Editing an antibody Fv against a DUF4406 domain-containing protein from Erysipelotrichales

Target sequence: MKVYISQPYAFKSDEEIVKVREDIIKQLHAYLKDVEVLDSVIQKEQTFGLKQLSQSILVLSDADAIIFAPGWEKSRGCRIEHTIAEEFHIPIINLQKKD

Starting binder: VH: EVQLVQSGAEVKKPGSSVKVSCKASGYIFDQWSMSWVRQAPGQGLEWMGEIFISRGMAYYAQKFQGRVTITADESTSTAYMELSSLRSEDTAVYYCARAERSPSRYFAYWGQGTLVTVSS VL: NFMLTQPHSVSESPGKTVTISCTRSSGSIDDENVQWYQQRPGSAPTTVIYRGSKRPSGVPDRFSGSIDSSSNSASLTISGLKTEDEADYYCQSQGQVSLEVVFGGGTKLTVL

Predicted structure:
Amino acid sequence: MKVYISQPYAFKSDEEIVKVREDIIKQLHAYLKDVEVLDSVIQKEQTFGLKQLSQSILVLSDADAIIFAPGWEKSRGCRIEHTIAEEFHIPIINLQKKD
Amino acid sequence: EVQLVQSGAEVKKPGSSVKVSCKASGYIFDQWSMSWVRQAPGQGLEWMGEIFISRGMAYYAQKFQGRVTITADESTSTAYMELSSLRSEDTAVYYCARAERSPSRYFAYWGQGTLVTVSS
Amino acid sequence: NFMLTQPHSVSESPGKTVTISCTRSSGSIDDENVQWYQQRPGSAPTTVIYRGSKRPSGVPDRFSGSIDSSSNSASLTISGLKTEDEADYYCQSQGQVSLEVVFGGGTKLTVL
């Protein structure tokens, strides 16, 4: 299963971006077997530009499923990716935390 | 009008396989997913798996992993569920059901059900 | 693994109100992702509540759904009970992975 991670990049350090990604990867592997996380375009930018979005869409086009990081609703890029997932029928994964 | 019409009842021997069909009409087939749910006599509903038709990706309940195969034929708007290595406890009514796309996995439309009886 | 636990049976008189519970054994219940189905004998299930409290078109407003986070449960409430409400009722939610579907054990409603 190829999984795309949609996460906010704007105004976040490389360390914050990597930490969020690593936490999601850990959760995916705790609940799912045979998961391949697709390489997303990670950029040091204050806003998610249209050119960067087009590169992300190319990666997303190969995905079997998509997972959204916390705070995605406030990110323009993530909202657009969410709309793409809905309109192109890419399954959206949500993982419940273990108590 | 959305309709899901399933193949007829089947009687099978232990160790064999069964393939149930579900023909969809009234909507654009590949824009939706299709789930399979079974119900043993006097028992509750049990989800078996789902196919996301546009992606060609199937996801199975762990209990059925390795025994169930869910497929779809877009040219005929038909989903299929095949269950192998049948046992008597696989005797059940098998339903296809279409989940609404988002945000929840609710099944708005159900097929009429297909009785599969596994007996020697 | 977790369960959605329902009472095995409930009964009540016509015109009265009944509530059917659905308790999640582990992990938090998601108020956006609880469905209720009605199944009459010999028929396929039909949806009476989705996303915790919403009614599909054609379902009477005497059917209602609610979530109680403190008890980690959902409830289906049927007011003004009619004899045609006699059926099995199933709650349903997503698993710990949202691709998975989990049904409750079912509740037989008898209208006396």
């Amino acid at each position: 299963m190829k999984v795309y991670i949609s996460q906010p990049y704007a105004f976040k350090s490389d360390e914050e971006i990597v930490k969020v990604r690593e936490d999601i990867i850990k959760q995916l592997h705790a609940y799912l077997k045979d998961v391949e996380v697709l390489d997303s375009v990670i950029q040091k930018e204050q806003t998610f530009g249209l050119k960067q979005l087009s590169q992300s869409i190319l990666v997303l086009s190969d995905a079997d499923a998509i997972i959204f990081a916390p705070g995605w609703e406030k990110s323009r890029g993530c909202r657009i990716e969410h709309t793409i997932a809905e309109e192109f029928h890419i399954p959206i994964i949500n993982l419940q935390k273990k108590d | 009008e959305v309709q899901l019409v399933q193949s007829g009842a089947e009687v099978k021997k232990p160790g064999s396989s069964v393939k149930v069909s579900c023909k969809a009409s009234g909507y654009i087939f590949d824009q939706w997913s299709m789930s399979w749910v079974r119900q043993a006599p006097g028992q509750g509903l049990e989800w078996m798996g789902e196919i996301f038709i546009s992606r060609g990706m199937a996801y199975y309940a762990q209990k059925f992993q390795g025994r169930v195969t869910i497929t779809a034929d877009e040219s005929t708007s038909t989903a299929y569920m095949e269950l192998s290595s049948l046992r008597s406890e696989d005797t059940a009514v098998y339903y296809c059901a279409r989940a609404e796309r988002s945000p929840s996995r609710y099944f708005a439309y159900w097929g009429q059900g297909t009785l599969v009886t596994v007996s020697s | 693994n977790f369960m959605l636990t329902q009472p095995h049976s409930v009964s009540e008189s016509p015109g009265k109100t009944v509530t059917i519970s659905c308790t999640r054994s582990s992990g938090s219940i998601d108020d956006e992702n609880v469905q209720w189905y009605q199944q009459r004998p010999g028929s396929a299930p039909t949806t009476v509540i989705y996303r915790g409290s919403k009614r599909p078109s054609g379902v009477p407003d005497r059917f209602s759904g609610s979530i109680d986070s403190s008890s980690n449960s959902a409830s289906l409430t049927i007011s003004g009970l009619k004899t045609e409400d006699e059926a099995d009722y199933y709650c349903q939610s997503q698993g710990q992975v949202s691709l998975e579907v989990v049904f409750g054990g079912g509740t037989k409603l008898t209208v006396l």

HC and LC mark the binder's heavy and light chains, and residues without either label belong to the target. Numbering is sequential along each chain shown, not by an antibody scheme. Every structure and binding outcome here is computed from modeled complexes rather than measured.

The site centers on the target's last stretch, H89 to D99. In the starting design, the heavy chain meets H89, I90 and P91, along with S61, A63 and D64. The light chain follows the stretch from I92 onward and touches helix residue Y31. Both chains reach M1 and L32. Each mutant is made from, and compared with, the working design, meaning the best one so far.

1. Is HC R55S likely to help or hurt the interaction with the target? Prediction: It hurts badly. In CDR-H2, HC R55 hydrogen-bonds to the backbone of target S61 and A63 and rests against I90. Serine is probably too short to do the same, though the mutant cannot be placed reliably enough to show its contacts. The arginine stays.

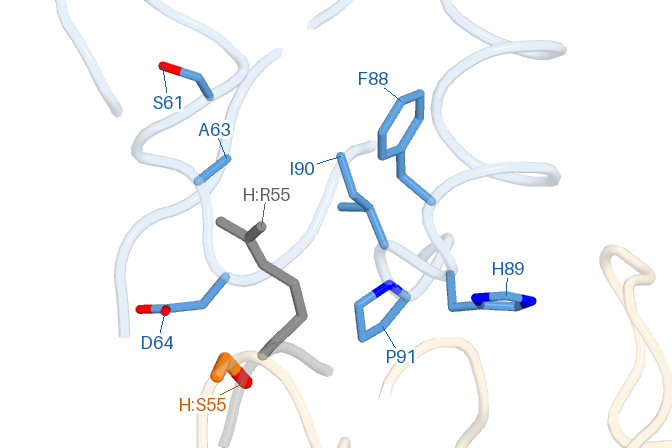
HC R55S near target S61, A63 and I90, with the old side chain gray, the new one orange and target residues blue. Only one of the repeated predictions is pictured each time, with dashes for its possible hydrogen bonds; the description keeps to bonds found in a majority of the models.

2. How does LC V97S rate: helpful, harmful or neutral? Prediction: About neutral. This CDR-L3 valine lies against target Y31, L32 and L95. Serine keeps Y31, hydrogen-bonds to Q27 and pairs its backbone with that of N94, while neighboring residues gain some contacts and lose others. The polar gains may offset the lost hydrophobic packing. The edit is not kept.

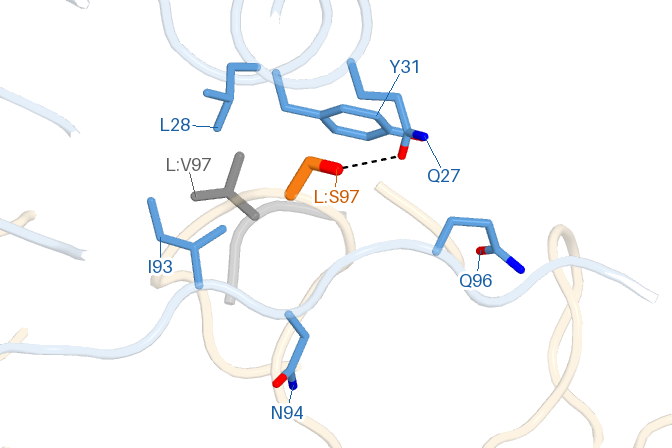
LC V97S near target Q27, Y31 and N94, with the old binder laid onto the new pose.

3. Is there any binding benefit from LC Q96D? Prediction: Yes, a benefit. The CDR-L3 glutamine touches target Y31 and shares a backbone hydrogen bond with target Q96, whereas aspartate only leans on target Q96. Elsewhere a few contacts go, but salt bridges form from HC R101 to E87 and from LC D30 to K97, and LC Q94 bonds to the I92 backbone. The gain may come from this wider adjustment, and negative charge may suit the nearby target lysines. This mutant becomes the working design.

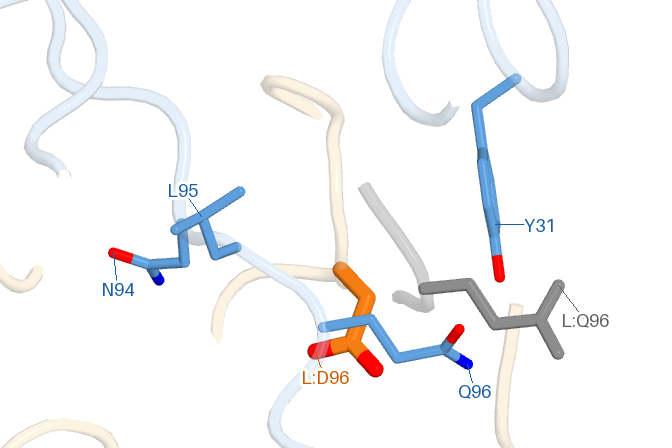
LC Q96D with target Y31, N94, L95 and Q96.

4. Does the mutant with HC S54V, LC S28W and LC D96F bind more tightly than the working design? Prediction: No, binding is far weaker. Beforehand, HC S54 hydrogen-bonds to the target F88 backbone, LC S28 grazes D99 and LC D96 touches target Q96. Hydrophobic replacements may suit these polar contacts poorly, but no dependable pose emerges and no single edit can be blamed. All are dropped.

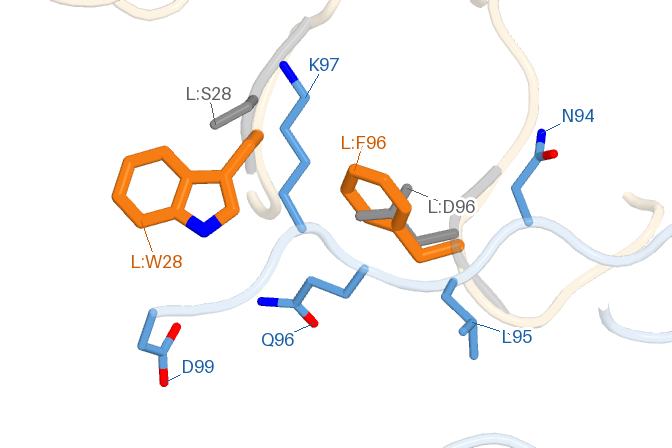
LC D96F and LC S28W near target Q96, K97 and D99.

5. Would LC V97F compromise the binder's hold on the target? Prediction: Unlikely; the hold stays about the same. Valine now sits among target Q27, L28, Y31, L95 and Q96, with a backbone bond to N94. Phenylalanine keeps all of these and also reaches I67, to no clear advantage. Together with the serine result, this suggests a tolerant position. Valine remains.

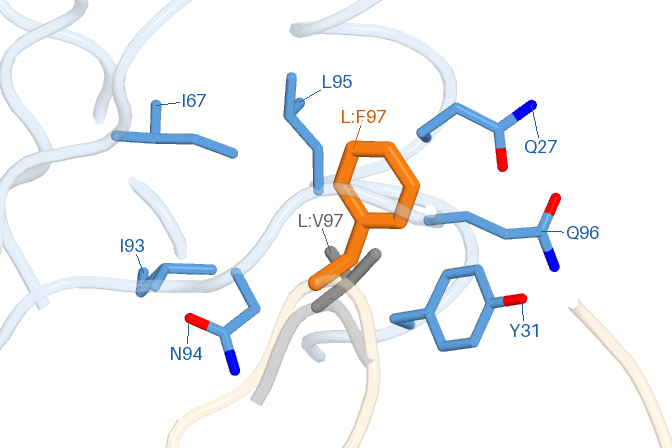
LC V97F among target Q27, Y31, I67 and L95.

6. Do HC S33T, HC S54F and LC S98I make this a better binder? Prediction: No, a much worse one. HC S33 only brushes target H89, HC S54 bonds to the F88 backbone, and LC S98 skims L32 and I93. Each serine gives way to something larger, so crowding is plausible, but the mutant's placement is too uncertain to say where. None is kept.

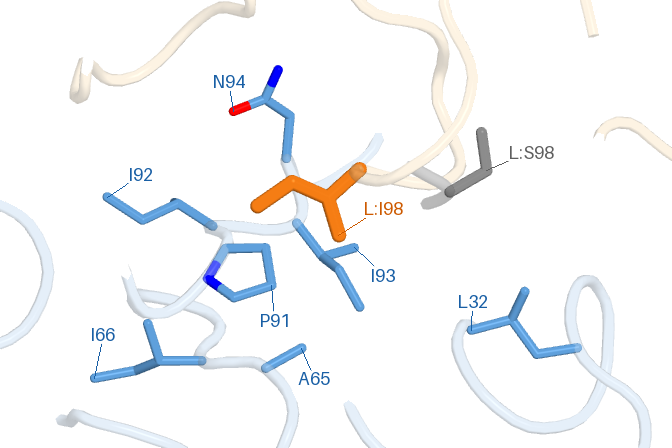
LC S98I near target L32, A65 and I93, with the mutant laid onto the earlier design's pose.

7. Is LC S98L likely to help or hurt the interaction? Prediction: It hurts severely. The serine makes only glancing contact with target L32 and I93, yet leucine alone leaves the model without a convincing complex. This CDR-L3 position may need a small or polar residue, which would also fit the isoleucine in mutant 6. Serine stays.

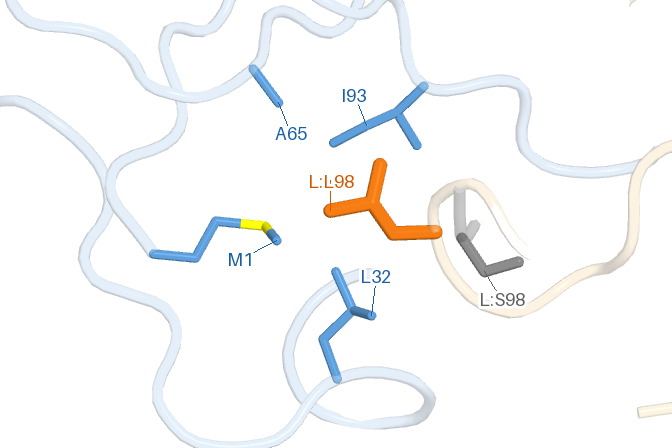
LC S98L beside target M1, L32, A65 and I93.

8. How do HC F52L, HC R101W and LC D96E rate together: helpful, harmful or neutral? Prediction: Very harmful. In the working design, HC F52 lies against target P91, HC R101 pairs with E87 and LC D96 touches target Q96. The mutant has no trustworthy pose. Losing the ring beside the proline or the charge beside the glutamate could matter, but the effects cannot be separated. The set is discarded.

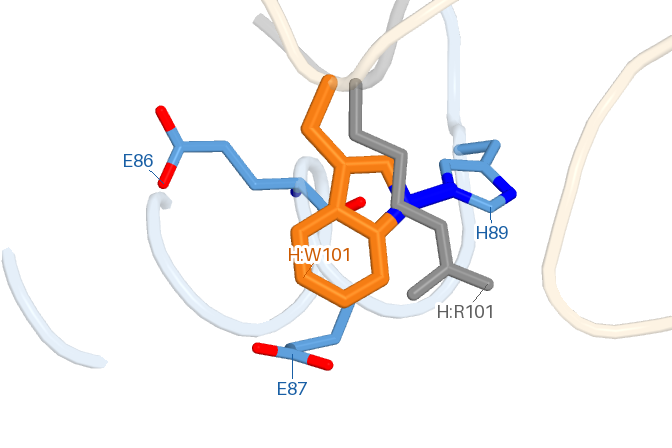
HC R101W near target E86, E87 and H89.

9. Is there any binding benefit from HC R55Y? Prediction: None; it is a major liability. Arginine can donate hydrogen bonds to the backbone of target S61 and A63 at once. Tyrosine's single hydroxyl on a rigid ring probably cannot, although the modeled complex is too doubtful to confirm this. The working design is unchanged.

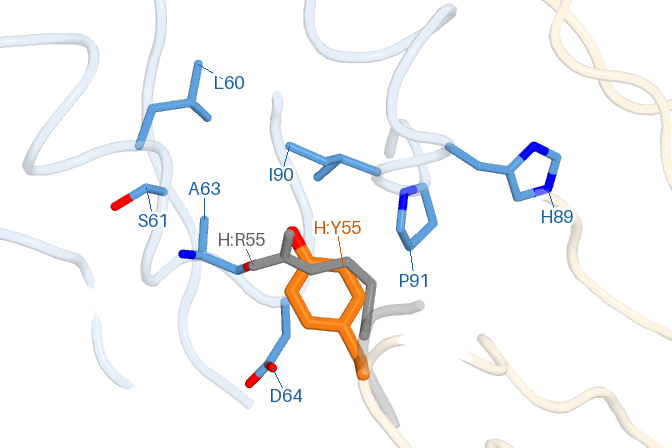
HC R55Y near target S61, A63 and I90, with the mutant superimposed on the earlier design's pose.

10. Does the mutant with LC S28R, LC D30N and LC L99N bind more tightly than the working design? Prediction: No, far more weakly. LC S28 barely reaches target D99, but LC D30 forms a salt bridge with K97, and LC L99 covers P91 and I93. No reliable pose results. Making CDR-L1 more positive near a lysine and putting an amide on a hydrophobic patch are both possible causes. The edits are dropped.

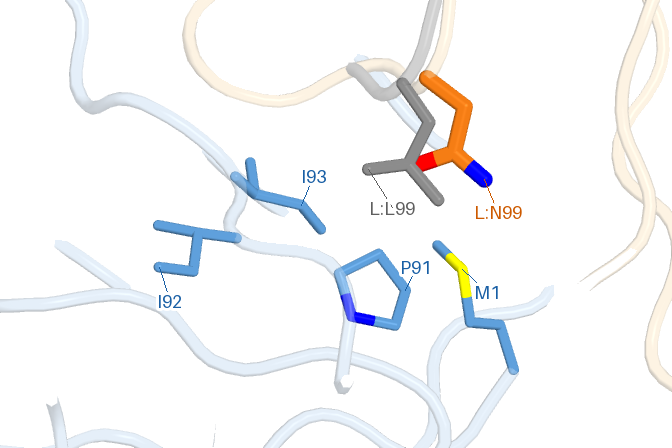
LC L99N near target M1, P91 and I93, with the mutant laid onto the earlier design's pose.

11. Would LC G95A compromise the hold on the target? Prediction: Unlikely; the hold should tighten. Glycine and alanine both just graze target N94, so local contacts do not explain the gain. Elsewhere, HC S102 now meets I92, LC R24 meets K97, and the LC G27 backbone bonds to D99. Alanine allows fewer backbone shapes and may steady CDR-L3. The edit joins the working design.

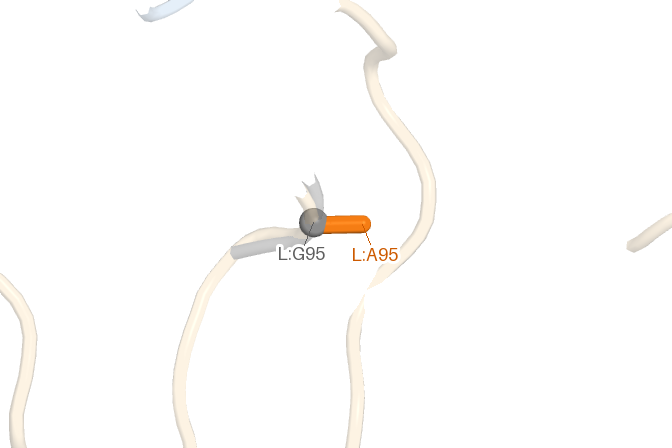
LC G95A, with no target residue close enough to be drawn.

12. Do HC F52P, LC S26A and LC S28G make this a better binder? Prediction: No, a far worse one. HC F52 rests on target P91, LC S26 brushes D99, and LC S28 now hydrogen-bonds to the K98 backbone. Proline removes the aromatic ring and could distort CDR-H2, while glycine could loosen CDR-L1. With the mutant's position unresolved, the cause stays open. None carries forward.

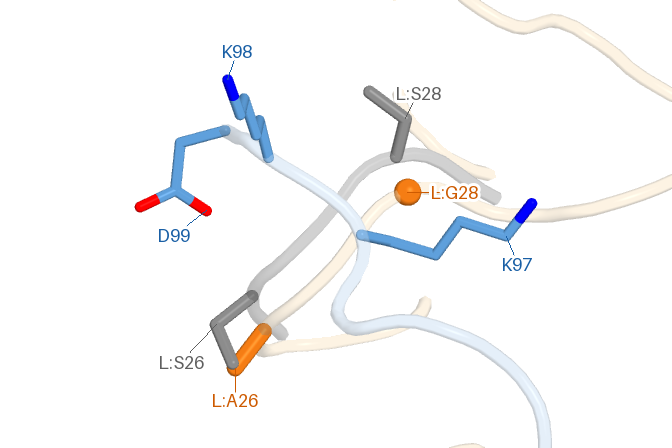
LC S28G and LC S26A near target K97, K98 and D99, with the mutant overlaid on the earlier design's pose.

13. Are HC W32E, HC F52I and LC L99V likely to help or hurt the interaction? Prediction: They hurt greatly. HC W32 lies against target H89, HC F52 against P91, and LC L99 against P91 and I93. All are replaced by smaller side chains, which plausibly strips packing from this stretch, though the model finds no credible arrangement to inspect. The working design stands.

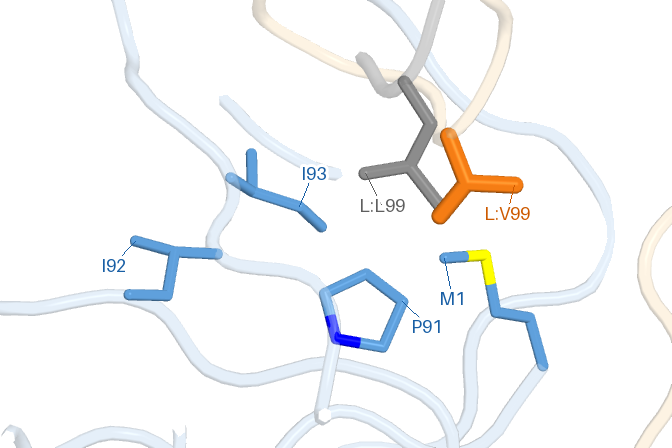
LC L99V with target M1, P91, I92 and I93.

14. How does LC L99I rate: helpful, harmful or neutral? Prediction: Strongly harmful. Isoleucine touches target P91 and I93 just as leucine does. Farther away, HC R55 loses its bond to S61 and HC M57 leaves M1, while HC Y59 trades L32 for D64 and P91. Branching nearer the backbone may shift how the binder sits, though these changes hardly explain so large a drop. Leucine stays.

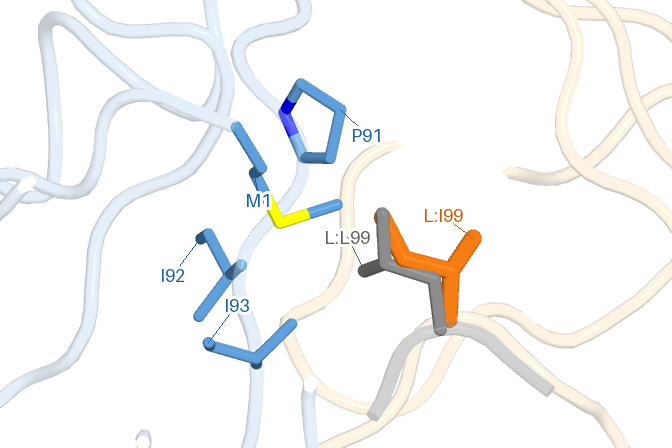
LC L99I beside target M1, P91, I92 and I93.

15. Is there any binding benefit from HC Q31H, HC S54G and HC P103S? Prediction: Yes, the combination helps. HC position 31 gives up a backbone bond to target H89, and HC position 54 has no steady contact just before or after. In CDR-H3, proline merely touches E86, whereas serine hydrogen-bonds to it and meets I92. HC R101 moves its salt bridge from E87 to E86, and HC S102 gains bonds to A85 and E86. Removing proline may let the loop settle against this acidic helix, but no mutant isolates that edit. All three enter the working design.

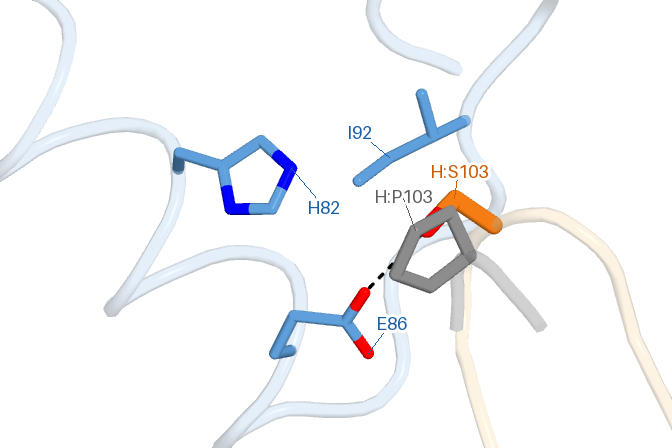
HC P103S near target H82, E86 and I92.

16. Does the HC R55F mutant bind more tightly than the working design? Prediction: No, binding is weaker. Phenylalanine keeps contact with target I90 and adds H89 and P91, but its ring cannot make arginine's hydrogen bonds to the S61 and A63 backbone. Extra packing apparently does not replace them, in line with the serine and tyrosine results. Arginine is retained.

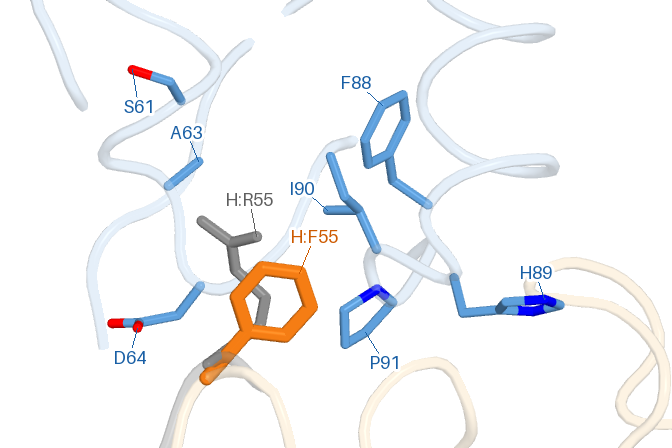
HC R55F among target S61, A63, H89, I90 and P91.

17. Would HC W32L, HC R55N and LC L99F compromise the hold on the target? Prediction: Yes, severely. HC L32 still meets target H89, and LC F99 adds M1 and A65 to P91 and I93. However, HC N55 loses the bonds to S61 and A63 and only skims D64 and P91, while HC S102 loses its bonds to A85 and I92. Both HC position 55 and LC position 99 are sensitive alone, so either could contribute. The set is dropped.

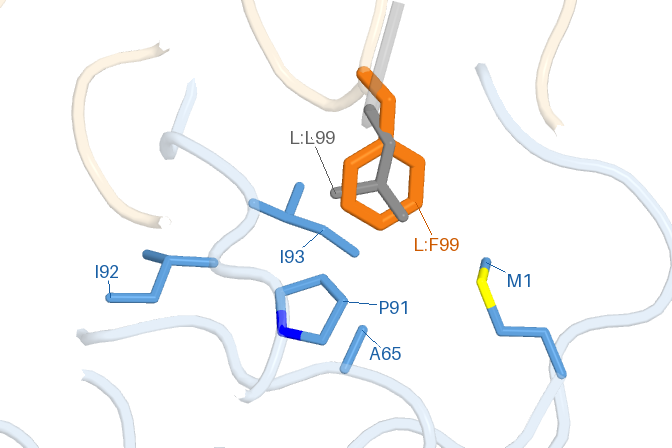
LC L99F with target M1, A65, P91 and I93.

18. Do HC R101S, HC S102A and LC V97F make this a better binder? Prediction: No, a worse one. HC S101 offers target E86 a hydrogen bond in place of a salt bridge, and HC A102 lacks serine's bonds to the A85 and I90 backbone. LC F97 again reaches I67, while CDR-L1 loses contacts with K97, K98 and D99. Since LC V97F alone is neutral in an earlier design, the CDR-H3 edits are the likelier cause. None is kept.

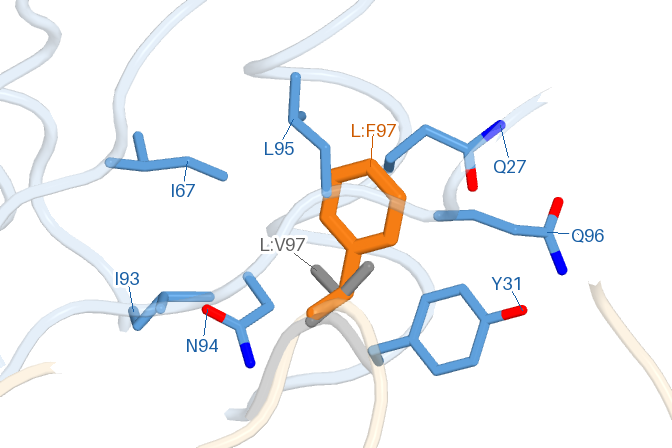
LC V97F near target Q27, Y31, I67 and L95.

The best design overall is mutant 15, which carries HC Q31H, HC S54G, HC P103S, LC G95A and LC Q96D. Its interface is modeled with confidence, and it is predicted to bind far better than the start.

Final binder: VH: EVQLVQSGAEVKKPGSSVKVSCKASGYIFDHWSMSWVRQAPGQGLEWMGEIFIGRGMAYYAQKFQGRVTITADESTSTAYMELSSLRSEDTAVYYCARAERSSSRYFAYWGQGTLVTVSS VL: NFMLTQPHSVSESPGKTVTISCTRSSGSIDDENVQWYQQRPGSAPTTVIYRGSKRPSGVPDRFSGSIDSSSNSASLTISGLKTEDEADYYCQSQADVSLEVVFGGGTKLTVL

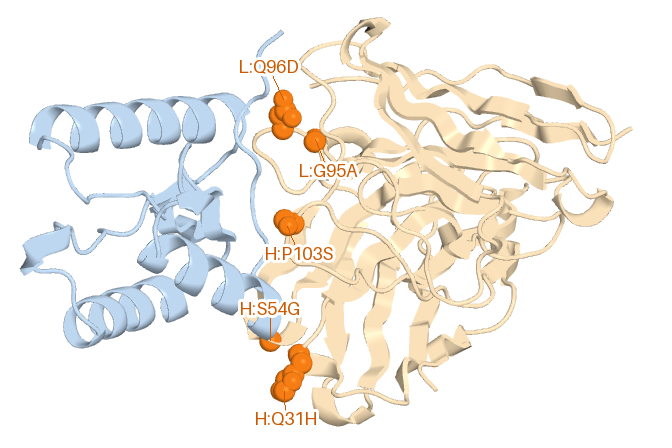
The whole final complex, with the target pale blue, the binder pale orange and side chains that differ from the start as orange spheres.

The predictions favor a binder that hydrogen-bonds to this target's exposed backbone and fits closely over P91 and I93. Single edits give the clearest preferences: arginine at HC 55 to reach the S61 and A63 backbone, leucine at LC 99 for the hydrophobic patch, and a small serine at LC 98. They also favor alanine over glycine at LC 95 and aspartate over glutamine at LC 96. LC 97 contacts the target broadly but accepts serine or phenylalanine with little change.

Combined edits suggest, less firmly, keeping aromatic HC W32 and HC F52 against target H89 and P91, and acidic LC D30 beside K97. Around target E86, they favor a positive charge and small hydrogen-bonding side chains, supplied by HC R101, HC S102 and HC S103. The predictions argue against shortening HC R55 or trading it for a ring, adding bulk at LC 98, and reshaping LC L99, where even isoleucine is costly.